# Substitutions in a minibinder against a CopG family transcriptional regulator

The target was a bacterial protein annotated as a CopG family transcriptional regulator. Its binding site consisted largely of loops, with contributions from helices and strands.

Target sequence: MNRRTFCLATAVALVGLPLAAHAETLHATLYKNPQCSCCEGYAAYLRNNGFEVDVKATNDLAQISLKTGVPANLQGCHTMFIDGYVVDGHVPVKTLRKLLTEKPAIAGITLPGMPTGSPGMVGKKKGPFTIYAITKDRTAPTVYATE

Starting sequence of the 93-residue minibinder: MRLSRRERRRLRRRAKRELERIVEQWLERIADSMPEDYLAMLRRQIKAALLEYDEDDVVEALLRVIDDFEAENPDVGLDPDDYEEMRRIVRSQ

A model of the two together, with the target as the first chain:
Amino acid sequence: MNRRTFCLATAVALVGLPLAAHAETLHATLYKNPQCSCCEGYAAYLRNNGFEVDVKATNDLAQISLKTGVPANLQGCHTMFIDGYVVDGHVPVKTLRKLLTEKPAIAGITLPGMPTGSPGMVGKKKGPFTIYAITKDRTAPTVYATE
Amino acid sequence: MRLSRRERRRLRRRAKRELERIVEQWLERIADSMPEDYLAMLRRQIKAALLEYDEDDVVEALLRVIDDFEAENPDVGLDPDDYEEMRRIVRSQ
Repeated sequence: MNRRTFCLATAVALVGLPLAAHAETLHATLYKNPQCSCCEGYAAYLRNNGFEVDVKATNDLAQISLKTGVPANLQGCHTMFIDGYVVDGHVPVKTLRKLLTEKPAIAGITLPGMPTGSPGMVGKKKGPFTIYAITKDRTAPTVYATE
Repeated sequence: MRLSRRERRRLRRRAKRELERIVEQWLERIADSMPEDYLAMLRRQIKAALLEYDEDDVVEALLRVIDDFEAENPDVGLDPDDYEEMRRIVRSQ
């Protein structure tokens, strides 16, 4: 009886692992200028890290950016939407997961520019990445994370 | 004699359209001086500033875009004289 129950319990535990794998995959929509190649590199980086990314090329990126509250001088080369947040630029997955776990009361985050060595960019990292938190009321951005 | 709020808005929109045109001409002149991805990002930042700010604020917004782009992208190969020309253009409007 205990050996048969133990074997059934073991089989149930193995089935339980697939149930944990039913956690929803995070879905992102990434808007880019049609000619942005590093944005495709960023999308590939996120897919390799377990995200589902829908890339949309558009000539209206500046209009999309207007709705996000990311100041012009702090914008990167693309705008991404995930879990109700804006993520602008080449934000490393560690900070992205931090955002999605903490779920802070902000509009989103940005890594300004296209720093060398950031995800999807070529070259070596030359210093820390400063990632800013953005609010829709255009309050002065604050540092969200340093990588 | 003061301009009405409506007249000031009309002059403001006209001034912004001229600034946008002149800035686009500058971007076309420097297009071969940097990689396409960097040019596209600078154009995005400039266009965002022009859409987001009225003429009272857009000059300062564009100057900040230029300053931050220069500081963050030293390897782009655009020389200081090109950045100063842009600043001069923006300030003259």

The binder faced this site mainly through its second and third helices. All structures and binding changes described here were predicted computationally, not observed in experiments. Each step was compared with the working design, the best one up to that point.

## Step 1: alanine 49 to glutamate

Binder Ala49, in helix 2, only grazed target Ala72. The predicted effect of glutamate on affinity was severely detrimental. No reliable bound arrangement emerged, possibly because a longer, charged side chain could not fit beside the target loop. Alanine was retained.

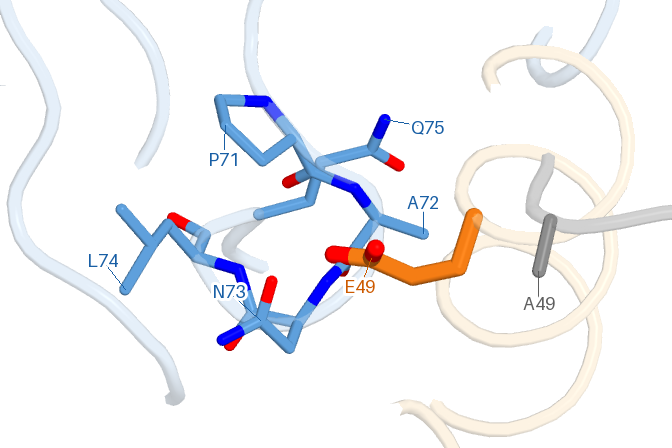
Alanine 49 to glutamate near target Pro71 through Gln75, with the old side chain gray, the new one orange and target residues blue. Only one of the repeated predictions is pictured each time, with dashes for its possible hydrogen bonds; the text follows the consensus of the predictions, so the two can differ.

## Step 2: aspartate 68 to serine

Binder Asp68, in helix 3, lay against target Asn73 and hydrogen-bonded to it. The modelled effect of serine was stronger binding, and the variant became the working design. Serine kept the hydrogen bond with less packing, while binder Glu36 gained contact with target Gln35. A small, neutral partner may have suited Asn73, although the contacts did not clearly explain the gain.

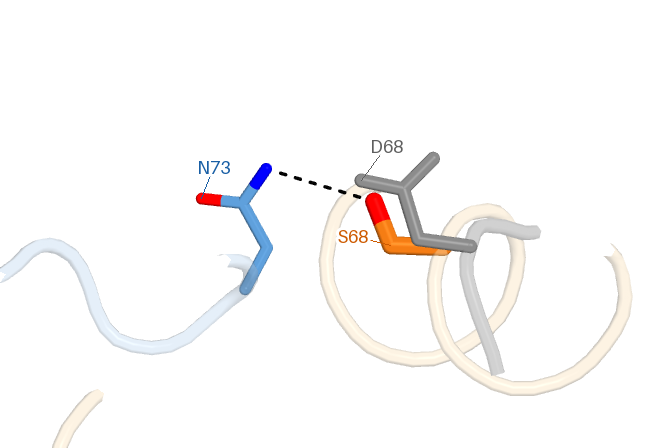
Aspartate 68 to serine beside target Asn73.

## Step 3: lysine 47 to leucine, alanine 48 to histidine and alanine 49 to methionine

These helix 2 residues made only glancing contacts: Lys47 with target Ala62, Ala48 with target Ala62, Ala72 and Gln75, and Ala49 with target Ala72. For the triple variant, computed affinity declined sharply, and it was discarded. The binder could not be placed with confidence. Crowding at the two alanine positions was plausible, but the step did not separate the substitutions.

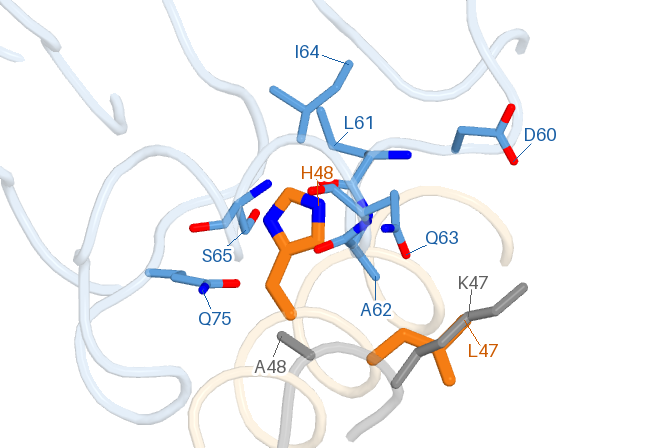
Alanine 48 to histidine and lysine 47 to leucine near target Asp60 through Ser65 and Gln75.

## Step 4: tyrosine 38 to asparagine

Binder Tyr38, in helix 2, rested on target Met114 and hydrogen-bonded to its backbone. Once asparagine was introduced, the design became a much weaker binder in the prediction, with no well-defined complex. The short amide probably could not replace the ring's broad contact with methionine, and tyrosine stayed.

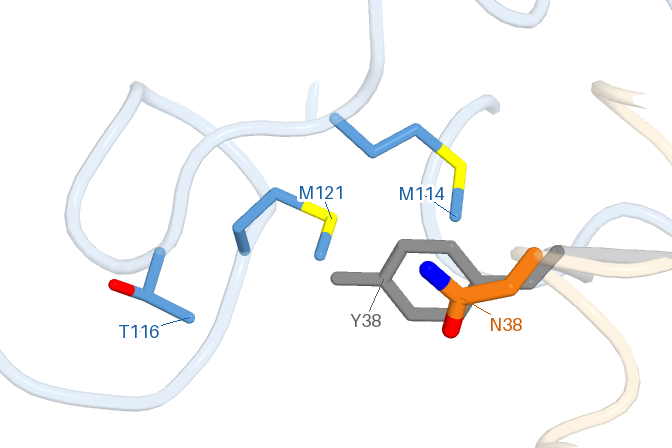
Tyrosine 38 to asparagine near target Met114, Thr116 and Met121.

## Step 5: methionine 41 to serine

Binder Met41, in helix 2, bridged two target loops, touching Gly76 and Cys77 on one and Gly113 and Met114 on the other. The expected effect of serine on affinity was highly detrimental, and methionine was kept. The variant had no dependable binding mode. Glycines leave room for a partner's side chain, and serine was presumably too short and polar to fill it.

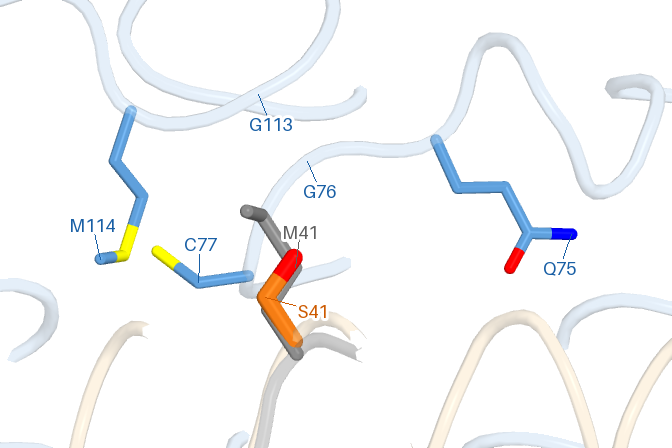
Methionine 41 to serine near target Gly76, Cys77, Gly113 and Met114.

## Step 6: aspartate 37 to threonine, arginine 44 to methionine and lysine 47 to isoleucine

In helix 2, binder Asp37 hydrogen-bonded to target Ser37 and the backbone of Ser37 and Cys38. Binder Arg44 formed a salt bridge with target Asp88 and hydrogen bonds to Ser65, Gln75, Thr79 and the backbone of Gly76 and His78. Binder Lys47 merely brushed target Ala62.

The predicted result of the three substitutions was far weaker binding, and none was adopted. No convincing complex formed. The loss of two polar networks was a likely cause, though individual effects were unresolved.

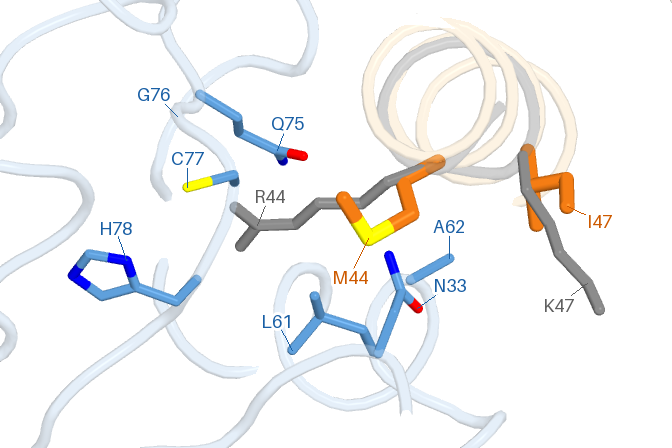
Arginine 44 to methionine and lysine 47 to isoleucine near target Leu61, Ala62 and Gln75 through His78.

## Step 7: tyrosine 38 to histidine, alanine 40 to phenylalanine and serine 68 to aspartate

Binder Tyr38 engaged target Met114, Ala40 in helix 2 scarcely reached target Asn33, and Ser68 hydrogen-bonded to target Asn73. For this variant, modelled affinity held about steady, leaving the working design unchanged.

His38 still touched Met114 but lost the backbone hydrogen bond, Phe40 lay against target Asn33 and Gln35, and Asp68 both bonded to and packed against Asn73. Binder Glu52 gained packing with target Arg138, while binder Glu36 left Gln35. Gains and losses may have cancelled.

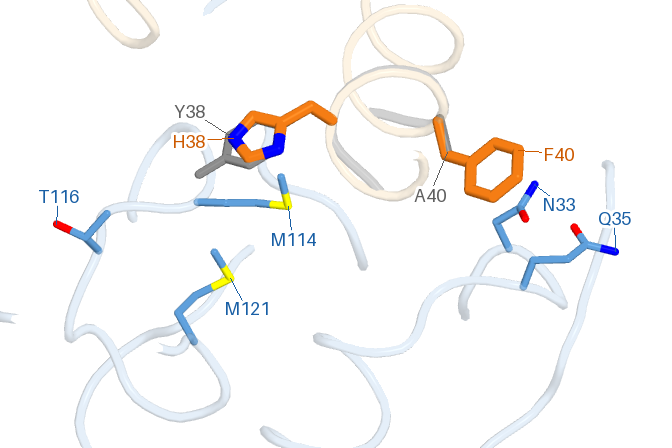
Alanine 40 to phenylalanine and tyrosine 38 to histidine near target Asn33, Gln35 and Met114.

## Step 8: leucine 51 to phenylalanine

Binder Leu51, in helix 2, sat against Ala62 and Gln63 of a target helix. With phenylalanine in place, the design was predicted to be a weaker binder, so leucine remained. The ring touched the same residues, leaving the decline unexplained by contacts; its shape may have fitted less well.

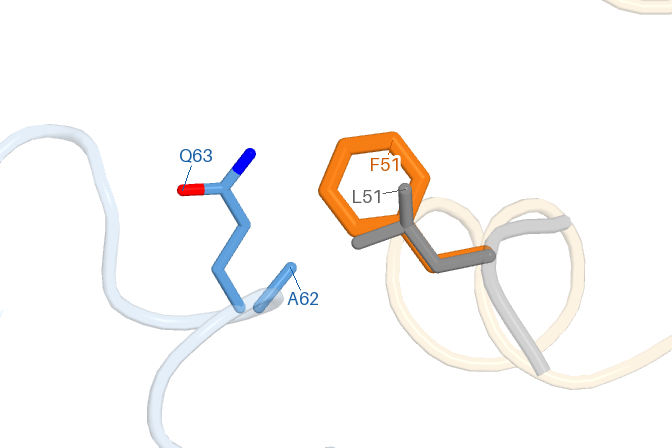
Leucine 51 to phenylalanine beside target Ala62 and Gln63.

## Step 9: valine 65 to glycine

Binder Val65, in helix 3, packed against target Ala72 and Asn73. The computed effect of glycine on affinity was strongly detrimental, and valine was retained. The binder's placement became uncertain. Glycine removed the nonpolar side chain and may also have destabilized the helix.

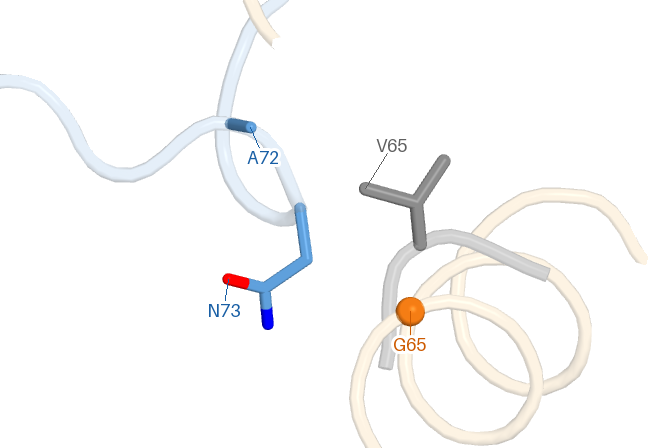
Valine 65 to glycine near target Ala72 and Asn73.

## Step 10: glutamate 72 to leucine

Binder Glu72, in helix 3, made marginal contact with target Pro112 and Gly113. The expected consequence of leucine was stronger binding, and it entered the working design. Leu72 settled against Pro112, whose nonpolar ring probably suited a hydrocarbon side chain better than a carboxylate.

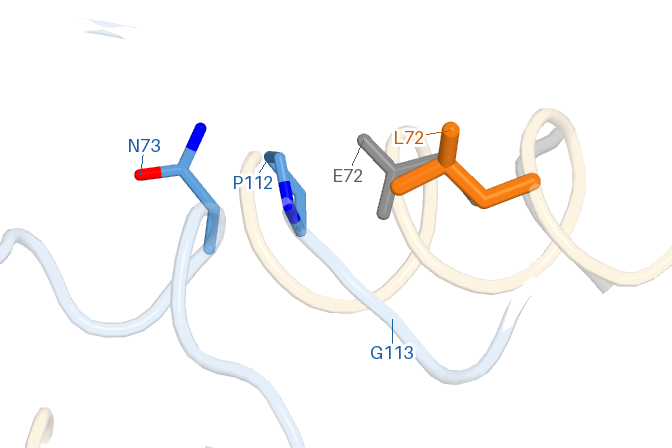
Glutamate 72 to leucine near target Asn73, Pro112 and Gly113.

## Step 11: isoleucine 30 to valine

Binder Ile30, in helix 1, had no persistent contact with the target. For the valine variant, predicted affinity was essentially unchanged, and isoleucine stayed. Valine made no lasting contact either, consistent with a conservative change away from the interface.

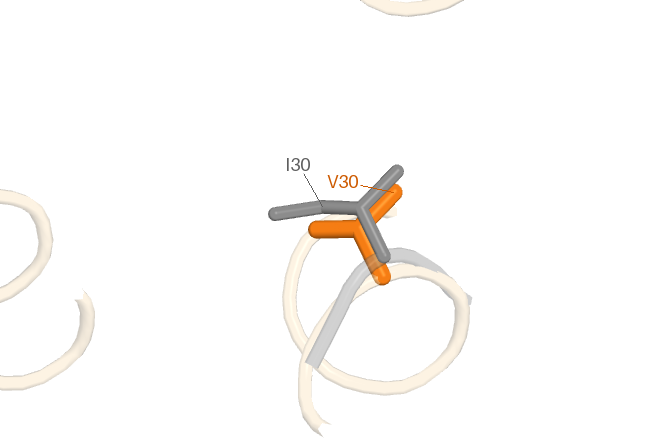
Isoleucine 30 to valine, with no target residue close enough to be drawn.

## Step 12: arginine 44 to alanine, leucine 51 to valine and leucine 72 to tyrosine

Binder Arg44 held its polar network, Leu51 touched target Ala62 and Gln63, and Leu72 touched target Pro112. Once all three were replaced, the design became a far weaker binder in the model and was set aside.

Ala44 only skimmed target Asn33 and Ala62, and Val51 shifted to target Leu66. Tyr72 met target Leu74 and Pro112 and hydrogen-bonded to Tyr132, while binder Asp75 gained contacts with target Thr116 and Lys126. Losing the arginine network probably outweighed these additions, although that substitution was not isolated.

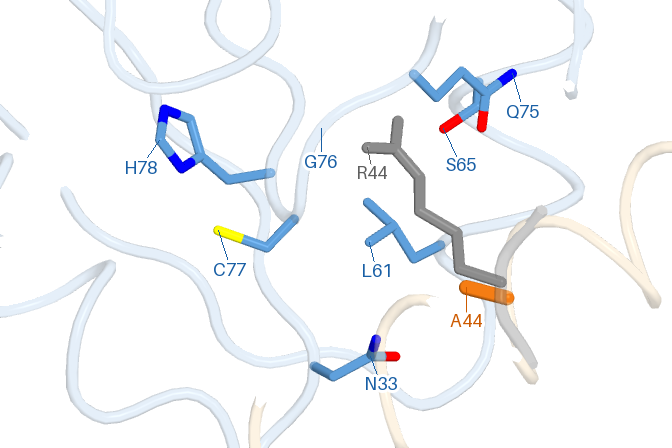
Arginine 44 to alanine near target Asn33, Leu61, Ser65 and Gln75 through His78.

## Step 13: glutamate 36 to arginine, alanine 40 to phenylalanine and leucine 72 to phenylalanine

Binder Glu36, in helix 2, had no stable target contact at this stage, Ala40 grazed target Asn33, and Leu72 rested on target Pro112. The predicted joint effect on affinity was beneficial, and all three substitutions were carried forward.

Arg36 just reached target Gln35, Phe40 covered Asn33 and Gln35, and Phe72 spanned target Leu74 and Pro112. Binder Asp75 also gained packing with target Thr116 and Lys126. The two rings plausibly enlarged the contact surface, but no single substitution could be credited.

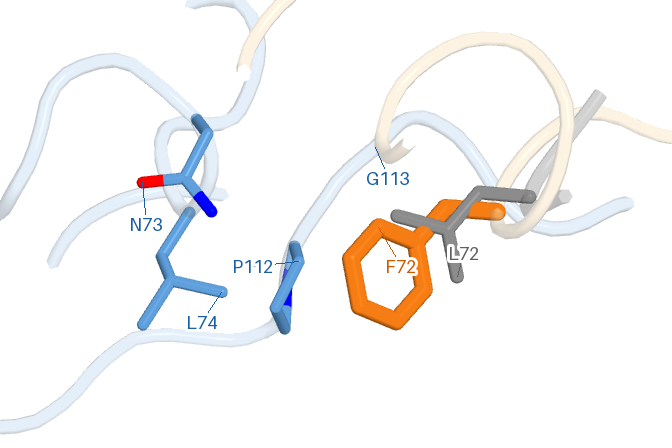
Leucine 72 to phenylalanine near target Asn73, Leu74, Pro112 and Gly113.

## Step 14: arginine 44 to leucine

Besides making its hydrogen bonds and salt bridge, binder Arg44 lay against target Leu61, Gln75 and His78. The modelled effect of leucine was weaker binding, so arginine was kept. Leu44 touched target Leu61 and Ala62 but made no polar bonds, suggesting that nonpolar packing could not fully replace the guanidinium group's network.

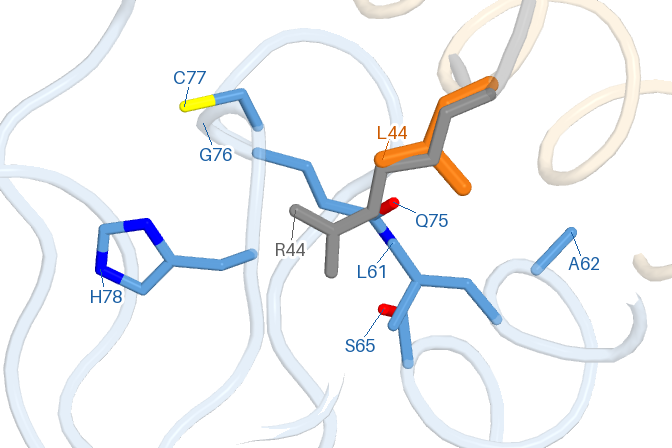
Arginine 44 to leucine near target Leu61, Ala62, Ser65 and Gln75 through His78.

## Step 15: alanine 49 to methionine

Binder Ala49 still made only light contact with target Ala72. For the methionine variant, computed affinity fell steeply, and alanine remained. No trustworthy complex was obtained. Because charged glutamate and nonpolar methionine fared alike, size seemed the likelier constraint. This substitution alone might also have accounted for step 3.

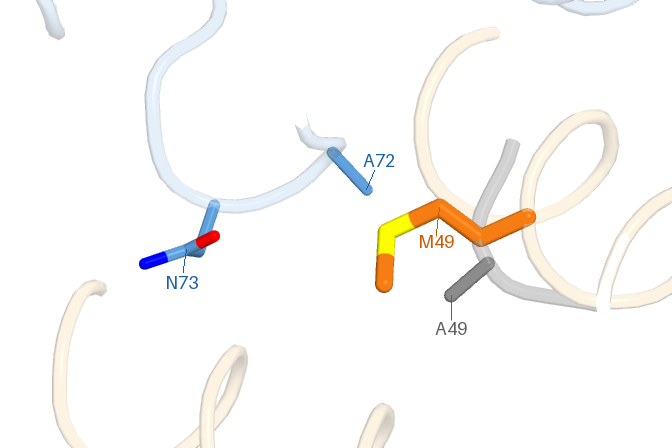
Alanine 49 to methionine near target Ala72 and Asn73.

## Step 16: phenylalanine 72 to serine

Binder Phe72 covered target Leu74 and Pro112. Once serine was introduced, the design was expected to bind more weakly, and phenylalanine stayed. Ser72 had no sustained target contact, and the hydrogen bond from binder Ser68 moved to the backbone of target Asn73. As in step 10, this patch appeared to favor a sizeable nonpolar partner.

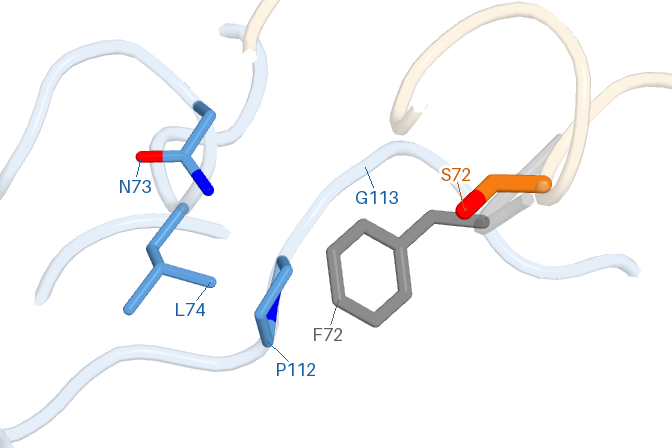
Phenylalanine 72 to serine near target Asn73, Leu74, Pro112 and Gly113.

## Step 17: tyrosine 38 to arginine

Binder Tyr38 now touched target Met121 as well as Met114. The predicted effect of arginine on affinity was detrimental, and tyrosine was retained. Arg38 preserved the packing and backbone hydrogen bond with Met114 but lost Met121. In the binder's loop, Asn73 lost its bond to the Met114 backbone, and Asp75 lost packing with target Thr116 and Lys126. Taken with the asparagine and histidine variants, this suggested that an aromatic ring best suited the methionine surface.

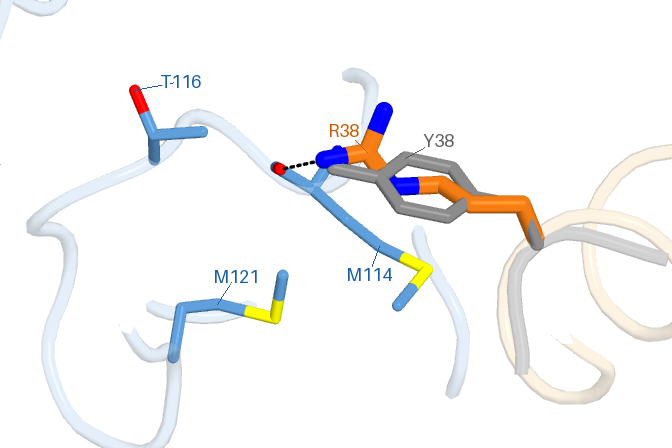
Tyrosine 38 to arginine near target Met114, Thr116 and Met121.

## The resulting design and the target's preferences

The best design overall came from step 13 and was predicted to bind far better than the start. It carried glutamate 36 to arginine, alanine 40 to phenylalanine, aspartate 68 to serine and glutamate 72 to phenylalanine.

Final sequence: MRLSRRERRRLRRRAKRELERIVEQWLERIADSMPRDYLFMLRRQIKAALLEYDEDDVVEALLRVIDSFEAFNPDVGLDPDDYEEMRRIVRSQ

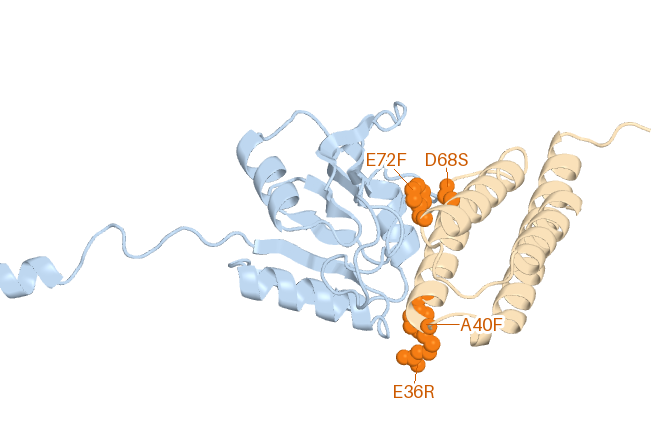
The final complex, with the target pale blue, the binder pale orange and side chains that differ from the start as orange spheres.

The predictions favored an interface centered on binder helix 2: tyrosine at 38 against target Met114 and Met121, methionine at 41 between the glycine-containing loops, and arginine at 44 for the polar network that included target Asp88. Aspartate at 37 supplied hydrogen bonds and phenylalanine at 40 added packing, though neither was tested alone. On helix 3, they favored valine at 65 and serine at 68 beside target Asn73, and a large nonpolar side chain at 72 over target Leu74 and Pro112.

They disfavored small polar residues at binder positions 38, 41 and 72, arginine at 38, a nonpolar replacement at 44 and glycine at 65. Added bulk was not welcome everywhere: leucine was preferred to phenylalanine at 51, and position 49 was best left as alanine despite its slight contact with the target.